# Fitting a helical minibinder to ribosomal protein L14e

How can a small protein grip a surface where arginines and lysines lie among exposed hydrophobic side chains? Charged groups give up favorable contact with water when buried, so a binder must compensate them while also fitting their nonpolar neighbors.

The target is 50S ribosomal protein L14e from a Candidatus Lokiarchaeota archaeon: MGIYDVGQCAIKLLGREAGYLCVIVEVIDKNFALVEGIKVKRRRCNFKHLSPTKYMLEGLKKGATKKAIEEAIDKAKLKEKFEEKHLPKLQL

The starting binder has 77 residues: SNGDEERIIMEINDLMLEFMQAIASADIRRARELFREVIRRLEENMEERSLSEELIEMFEDDEEWVREEFREFLRSQ

Folding the sequences together gives this model.
């Protein structure tokens, strides 16, 4: 898993929120991160069920509020990307 | 505790992955077996454990999703 930093954007791969972008809010341990996005609720997610993207939100601090995350997304001009569903073919 | 909940999440997620793999393979019998097992495990954990609000909400969403995916799969057959 190459996504350990707060602010890294990734796509959730499993569950109702699969296909939507989220951002790493906190790295909990070697297996889990706390993630959140526009369509993704703040939840623990196993790194194996995240697909990293090229996007990194600047200035985001550990434990950032939902408002701070939304502001960072807006500043990065990624709001539409976070709102749309990205449906890669299942490769599990 | 966090460790217990993480273990439960991992166990449920593993079953959900097997379920999706069975769907991808159009293995109707296997998908039905995994559907039943995922639902049973989700409901059992929510009923028998004192889970955090986060985990209860996650498992409720997972249950709805698994039911929706299985219904869609059956329609596509």
């Amino acid at each position: 898993m190459g996504i350990y930093d707060v602010g890294q954007c990734a796509i959730k791969l499993l569950g109702r929120e699969a296909g939507y972008l989220c951002v790493i809010v906190e790295v909990i341990d070697k297996n889990f991160a706390l993630v959140e996005g526009i369509k993704v609720k703040r939840r623990r997610c196993n790194f194996k069920h995240l697909s990293p993207t090229k996007y990194m939100l600047e200035g985001l601090k550990k434990g950032a509020t939902k408002k701070a995350i939304e502001e960072a997304i807006d500043k990065a001009k990624l709001k539409e990307k976070f709102e749309e569903k990205h449906l890669p073919k299942l490769q599990l | 505790s966090n460790g217990d909940e993480e273990r439960i999440i991992m166990e449920i997620n593993d079953l959900m992955l097997e379920f999706m793999q069975a769907i991808a393979s159009a293995d109707i019998r296997r998908a039905r077996e995994l559907f039943r097992e995922v639902i049973r495990r989700l409901e059992e954990n929510m009923e028998e454990r004192s889970l955090s609000e986060e985990l209860i909400e996650m498992f409720e969403d997972d249950e709805e999703w698994v039911r929706e995916e299985f219904r869609e799969f059956l329609r596509s057959q």

All structures and shifts in binding described here are computed, and none has been checked by experiment. Each mutant is compared with the parent sequence, meaning the best design so far, and swaps always refer to the binder.

## E5Q, S52E and E64H

Is there any binding penalty from E5Q, S52E and E64H? Yes, a large one is predicted. In the parent sequence, Glu5 and Glu64 form salt bridges with target Arg44 and Arg16, respectively, while loop residue Ser52 grazes Arg44. Losing those two acids may matter, but the mutant cannot be placed reliably on the target.

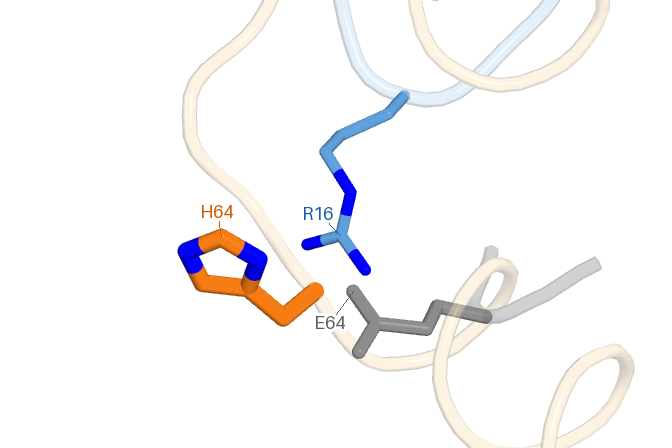
E64H is overlaid on the parent's pose near target Arg16, with the old side chain gray, the new one orange and the target blue. Only one of the repeated predictions is pictured each time, with dashes for its possible hydrogen bonds; some don't hold up in repeat predictions, and the text doesn't count them.

## M10H and E54Y

How does binding shift, if at all, with M10H and E54Y? It shifts sharply downward in the prediction. The swaps remove Met10, which rests against target Asn31 and Phe32, and Glu54, which holds target Arg44 through charge, packing and a backbone hydrogen bond. No dependable pose shows what replaces these contacts.

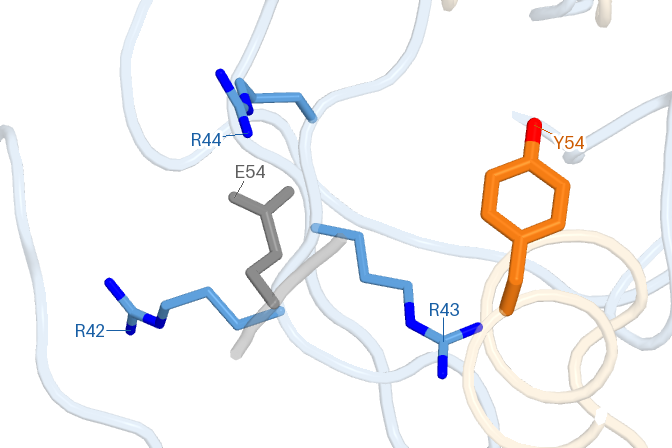
E54Y is overlaid on the parent's pose beside target Arg42, Arg43 and Arg44.

## M10T, N13Q and Q21W

What are M10T, N13Q and Q21W likely to do to binding? They are predicted to enhance it, and this mutant becomes the parent sequence. On helix 1, Thr10 trades methionine's packing for a hydrogen bond to target Asn46. Gln13 hydrogen-bonds to target His49, where asparagine lay against His49 and Leu14, and binder Asp14 also gains a bond to His49.

Trp21 gives up glutamine's hold on target Leu92, and binder Glu68 loses its bridge to target Arg16. The new hydrogen bonds may outweigh these losses, though no single swap can take the credit.

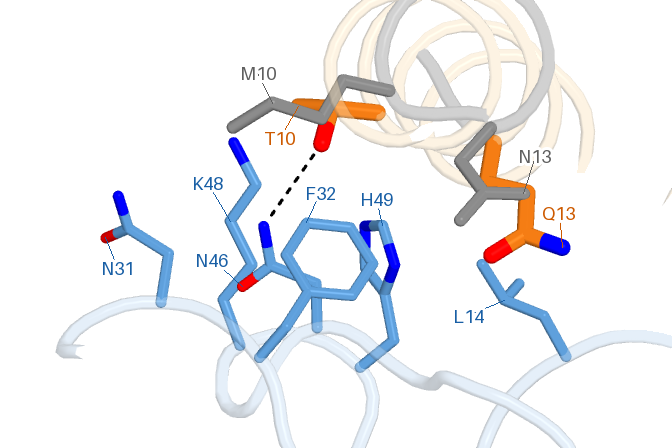
M10T and N13Q appear with target Leu14, Phe32, Asn46 and His49.

## Q13V, E54D and M58E

Following Q13V, E54D and M58E, how does the binder compare with the parent sequence? It is predicted to bind far worse. Val13 touches target His49 but cannot keep the hydrogen bond, and the shorter Asp54 lets go of target Arg44. Glu58 adds a salt bridge to the existing packing against target Arg43, apparently too little compensation.

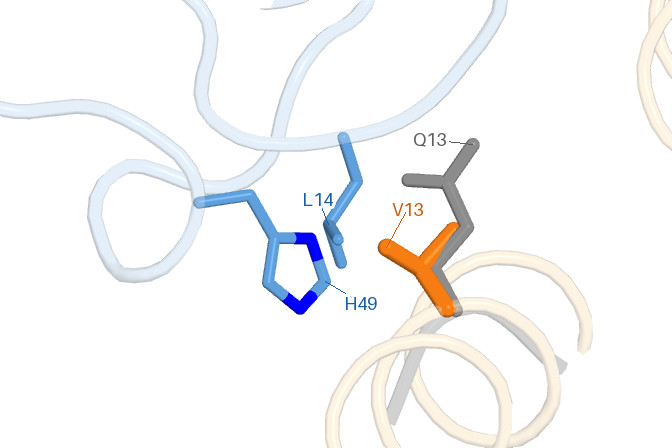
Q13V is shown beside target Leu14 and His49.

## S52Q, E54D and D61E

Do S52Q, E54D and D61E carry a binding penalty? Yes, a heavy computed penalty. Position 52 still only brushes target Arg44, and Glu61 keeps aspartate's bridges to target Lys41 and Arg43. Asp54 again loses Arg44, suggesting that reach matters as well as charge, although binder Trp65 also slips off target Leu14.

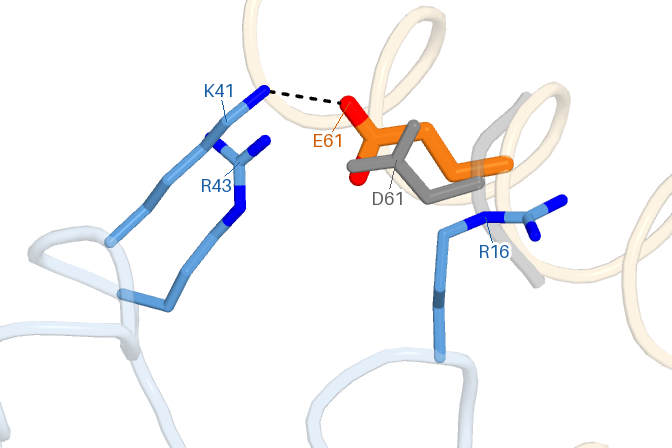
D61E appears among target Arg16, Lys41 and Arg43.

## W21R and E57D

Which way, if any, does binding move with W21R and E57D? Predicted binding moves upward, and both swaps join the parent sequence. Arg21 skims target Leu92, where tryptophan had no lasting contact. On helix 3, Glu57 had only grazed target Arg43, whereas Asp57 bridges both Lys41 and Arg43. Binder Asp61 also settles against target Arg16. The shorter acid plausibly suits this basic cluster, but it is not tested alone.

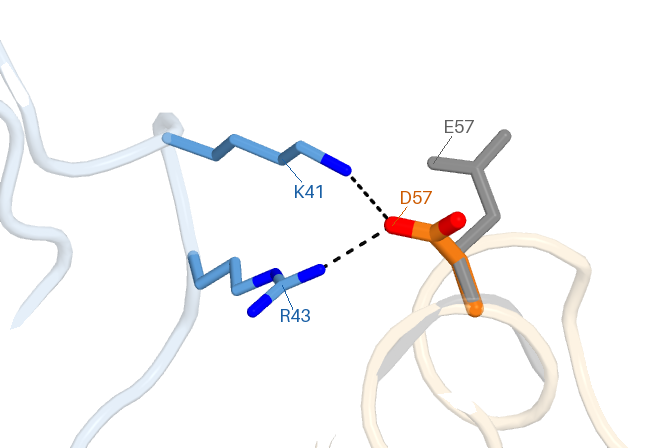
E57D is shown with target Lys41 and Arg43.

## E6Q, T10L and A24Q

What should E6Q, T10L and A24Q do to binding? They are expected to diminish it greatly. Gln6 replaces a like-charge encounter with target Asp29 with a hydrogen bond, and position 24 remains marginal to target Leu92. However, Leu10 exchanges the bond to target Asn46 for contact with Phe32, and binder Asp14 loses target Lys48 and His49. Disrupting that polar network may be the cost.

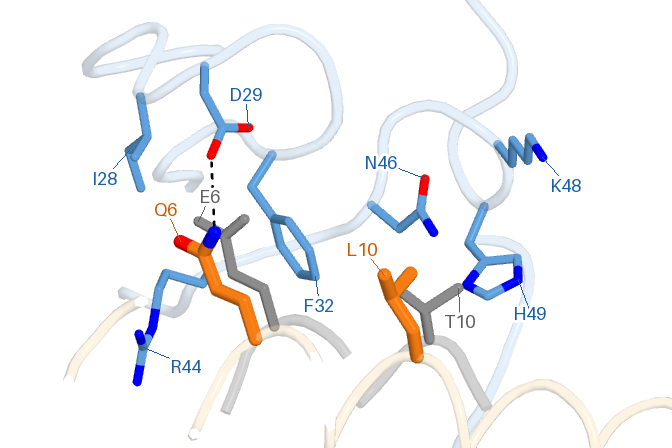
E6Q and T10L appear with target Asp29, Phe32, Arg44 and Asn46.

## E6M and I9L

With E6M and I9L, how does the mutant measure up to the parent sequence? Its modelled binding is far weaker. Met6 keeps contact with target Phe32 and adds Arg44, but Leu9 loses isoleucine's contact with Phe32. Binder Glu5 and Glu54 each lose a polar link to Arg44, and Thr10 its bond to target Asn46, suggesting that the disturbance spreads.

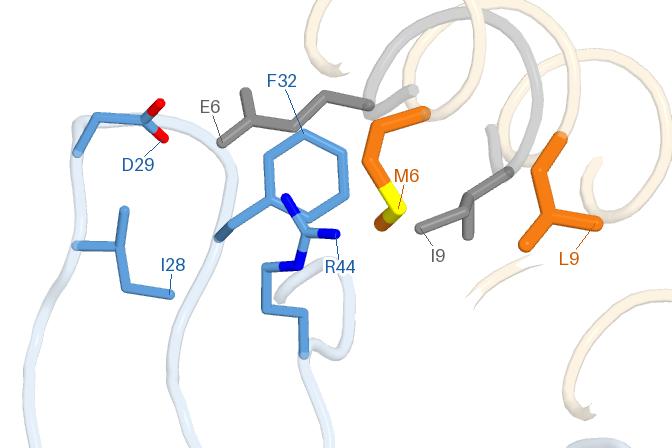
E6M and I9L are drawn near target Ile28, Asp29, Phe32 and Arg44.

## I9L and M58Q

Is there a binding cost to I9L and M58Q? Yes, a cost is predicted. Leu9 and Gln58 lie against target Phe32 and Arg43, respectively, as their predecessors do. The harm may be indirect, since binder Glu54 loses its packing against target Arg44, as does binder Asp61 against target Arg16.

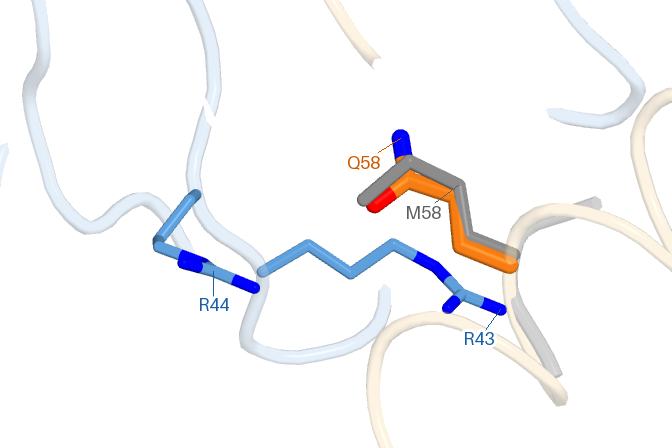
M58Q is shown beside target Arg43 and Arg44.

## E5H, E6W and L55W

How, if at all, do E5H, E6W and L55W shift binding? Computed binding falls steeply. His5 loses the salt bridge to target Arg44, and Trp55 lacks even leucine's faint contact there. Trp6 lies against target Phe32 and Arg44, but binder Ile9 loses Phe32 and Thr10 its bond to target Asn46, perhaps because the bulky ring displaces helix 1.

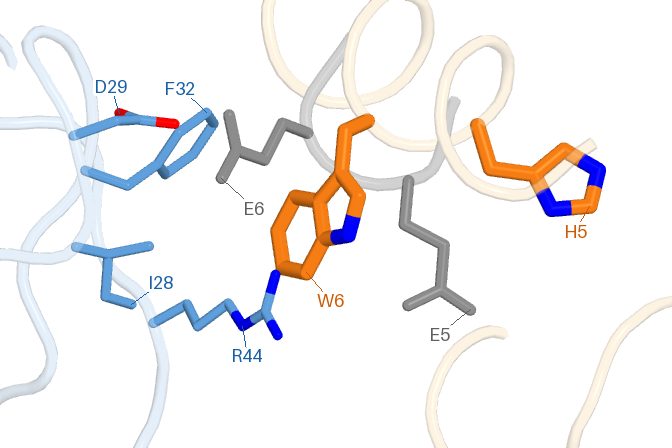
E6W and E5H appear with target Ile28, Asp29, Phe32 and Arg44.

## S50P and M58Q

What is the likely effect of S50P and M58Q? They are predicted to weaken binding. Loop position 50 makes no stable target contact before or after, although proline could alter the backbone. Gln58 stays against target Arg43, but binder Glu54 loses its packing and backbone hydrogen bond with target Arg44. Met58 may help position this neighbor.

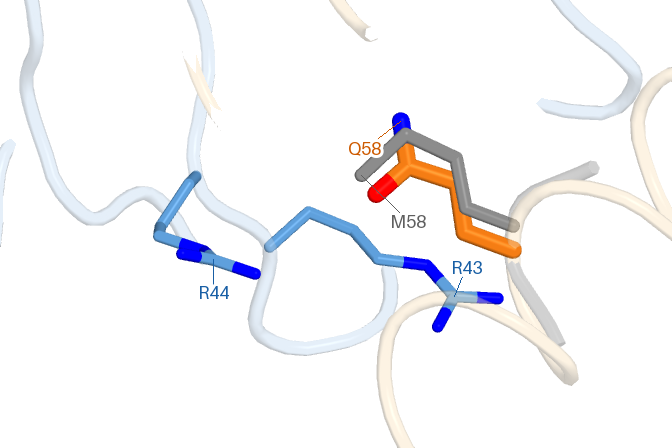
M58Q is drawn with target Arg43 and Arg44.

## N2Q, E5H and R21T

After N2Q, E5H and R21T, how does binding compare with that of the parent sequence? It is predicted to be far worse. Asn2 and Arg21 only skim the target, so Glu5's bridge to target Arg44 is the clearest contact at stake. The mutant's placement is too uncertain to confirm that explanation.

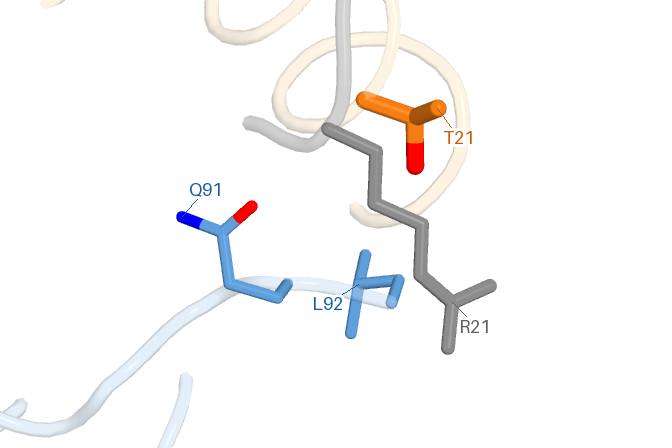
R21T is overlaid on the parent's pose near target Gln91 and Leu92.

## R21K, D57Q and D61S

Does binding pay a price for R21K, D57Q and D61S? Yes, a steep one in the model. Lys21 improves on arginine's glancing contact, meeting target Leu92 and hydrogen-bonding to the Gln91 backbone. But neutral Gln57 and Ser61 give up the bridges to target Lys41 and Arg43, and Ser61 offers target Arg16 only a hydrogen bond. Lost charge pairing probably dominates.

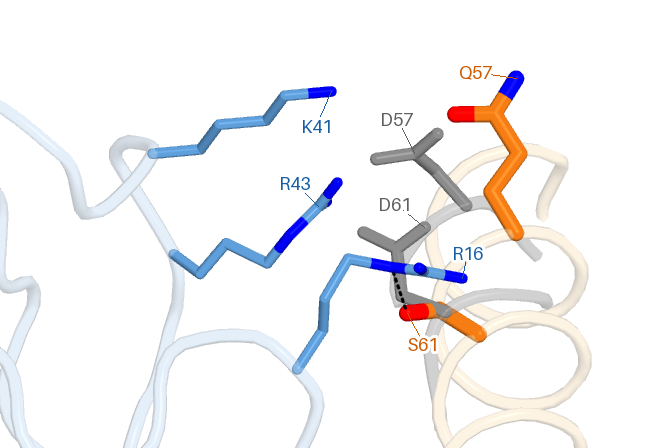
D61S and D57Q appear among target Arg16, Lys41 and Arg43.

## Q13S and A24M

Where does binding go with Q13S and A24M? It goes far down in the prediction. Ser13, like Gln13 in the current parent sequence, scarcely reaches target Leu14 and His49, while Met24 meets target Leu92 more fully than alanine does. Binder Met16 loses target Leu14, but the contacts do not readily explain so large a drop.

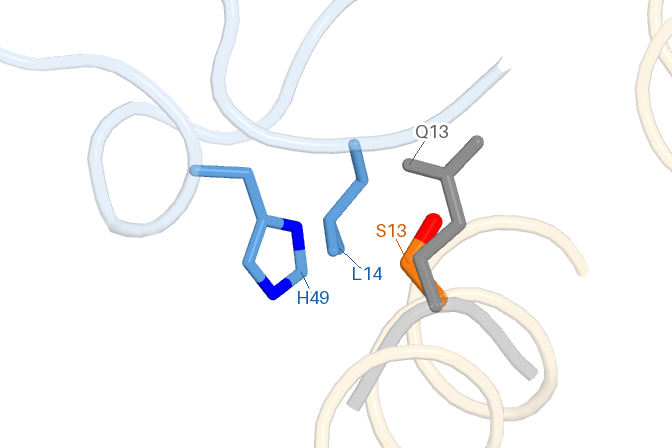
Q13S is shown with target Leu14 and His49.

## T10Q, D14N and M58Q

What are T10Q, D14N and M58Q likely to do? They are expected to reduce binding greatly. Gln10 loses the hydrogen bond to target Asn46, and Asn14 loses both the bridge to target Lys48 and the bond to His49. Gln58 keeps target Arg43, but binder Glu54 again loosens on target Arg44. Both helices may contribute to the decline.

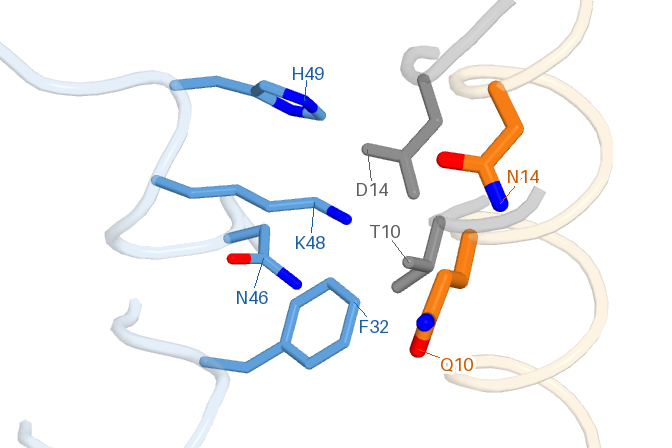
T10Q and D14N appear with target Phe32, Asn46, Lys48 and His49.

## E6M and Q13S

How does a mutant with E6M and Q13S stand against the parent sequence? Its computed binding is much poorer. Met6 removes the like charge near target Asp29 and extends its packing from Phe32 to Ile28 and Arg44, while Ser13 moves against target His49. These look like gains, and it is unclear whether binder Asp61's loss of target Arg16 explains the result.

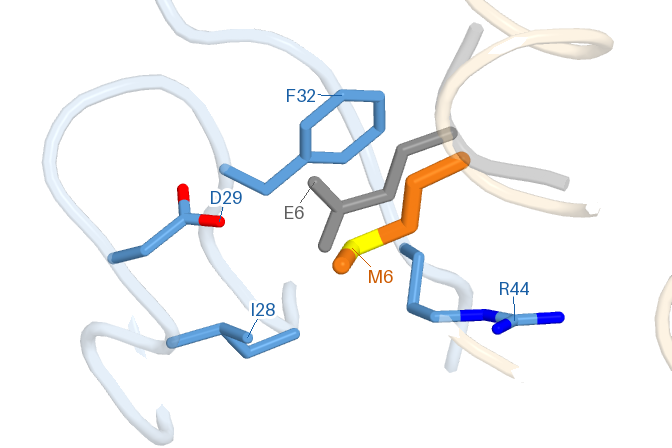
E6M is drawn among target Ile28, Asp29, Phe32 and Arg44.

## E5D and E6Y

Any binding penalty from E5D and E6Y? Yes, the predicted penalty is large. Asp5 keeps the charge but loses target Arg44, probably for lack of reach. Tyr6 behaves like tryptophan, lying against target Phe32 and Arg44 while binder Ile9 loses Phe32 and binder Thr10 and Glu54 lose their hydrogen bonds.

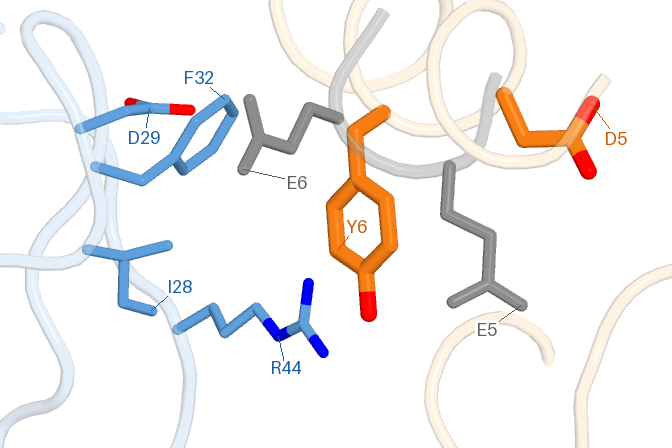
E6Y and E5D appear with target Ile28, Asp29, Phe32 and Arg44.

## What this target wants from a binder

The best design carries M10T, N13Q, Q21R (by way of tryptophan) and E57D. Its interface is modelled with confidence, and it is predicted to bind far better than the starting binder.

Its sequence is: SNGDEERIITEIQDLMLEFMRAIASADIRRARELFREVIRRLEENMEERSLSEELIDMFEDDEEWVREEFREFLRSQ

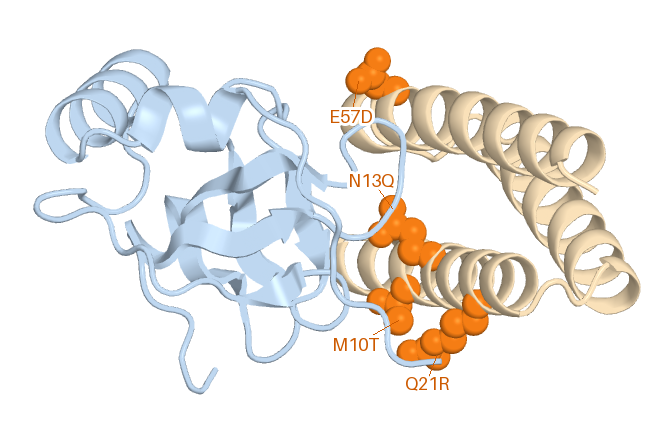
The final complex shows the target in pale blue and the binder in pale orange, with side chains that differ from the start as orange spheres.

The predictions favor acids of suitable length: glutamates at binder positions 5 and 54 for target Arg44, and aspartates at 57 and 61 for target Lys41 and Arg43, with 61 also serving Arg16. They favor polar Thr10 and Asp14 opposite target Asn46, Lys48 and His49. Nonpolar packing comes from binder Ile9 on target Phe32, binder Met58 on target Arg43, and binder Met16, Leu17 and Trp65 around target Leu14.

They disfavor neutralizing or resizing those acids, making position 58 polar, and replacing Glu6, despite its nearness to target Asp29. Because every mutant combines swaps, these preferences are inferences. The recurring lesson is to judge a new contact together with the contacts that its neighbors lose.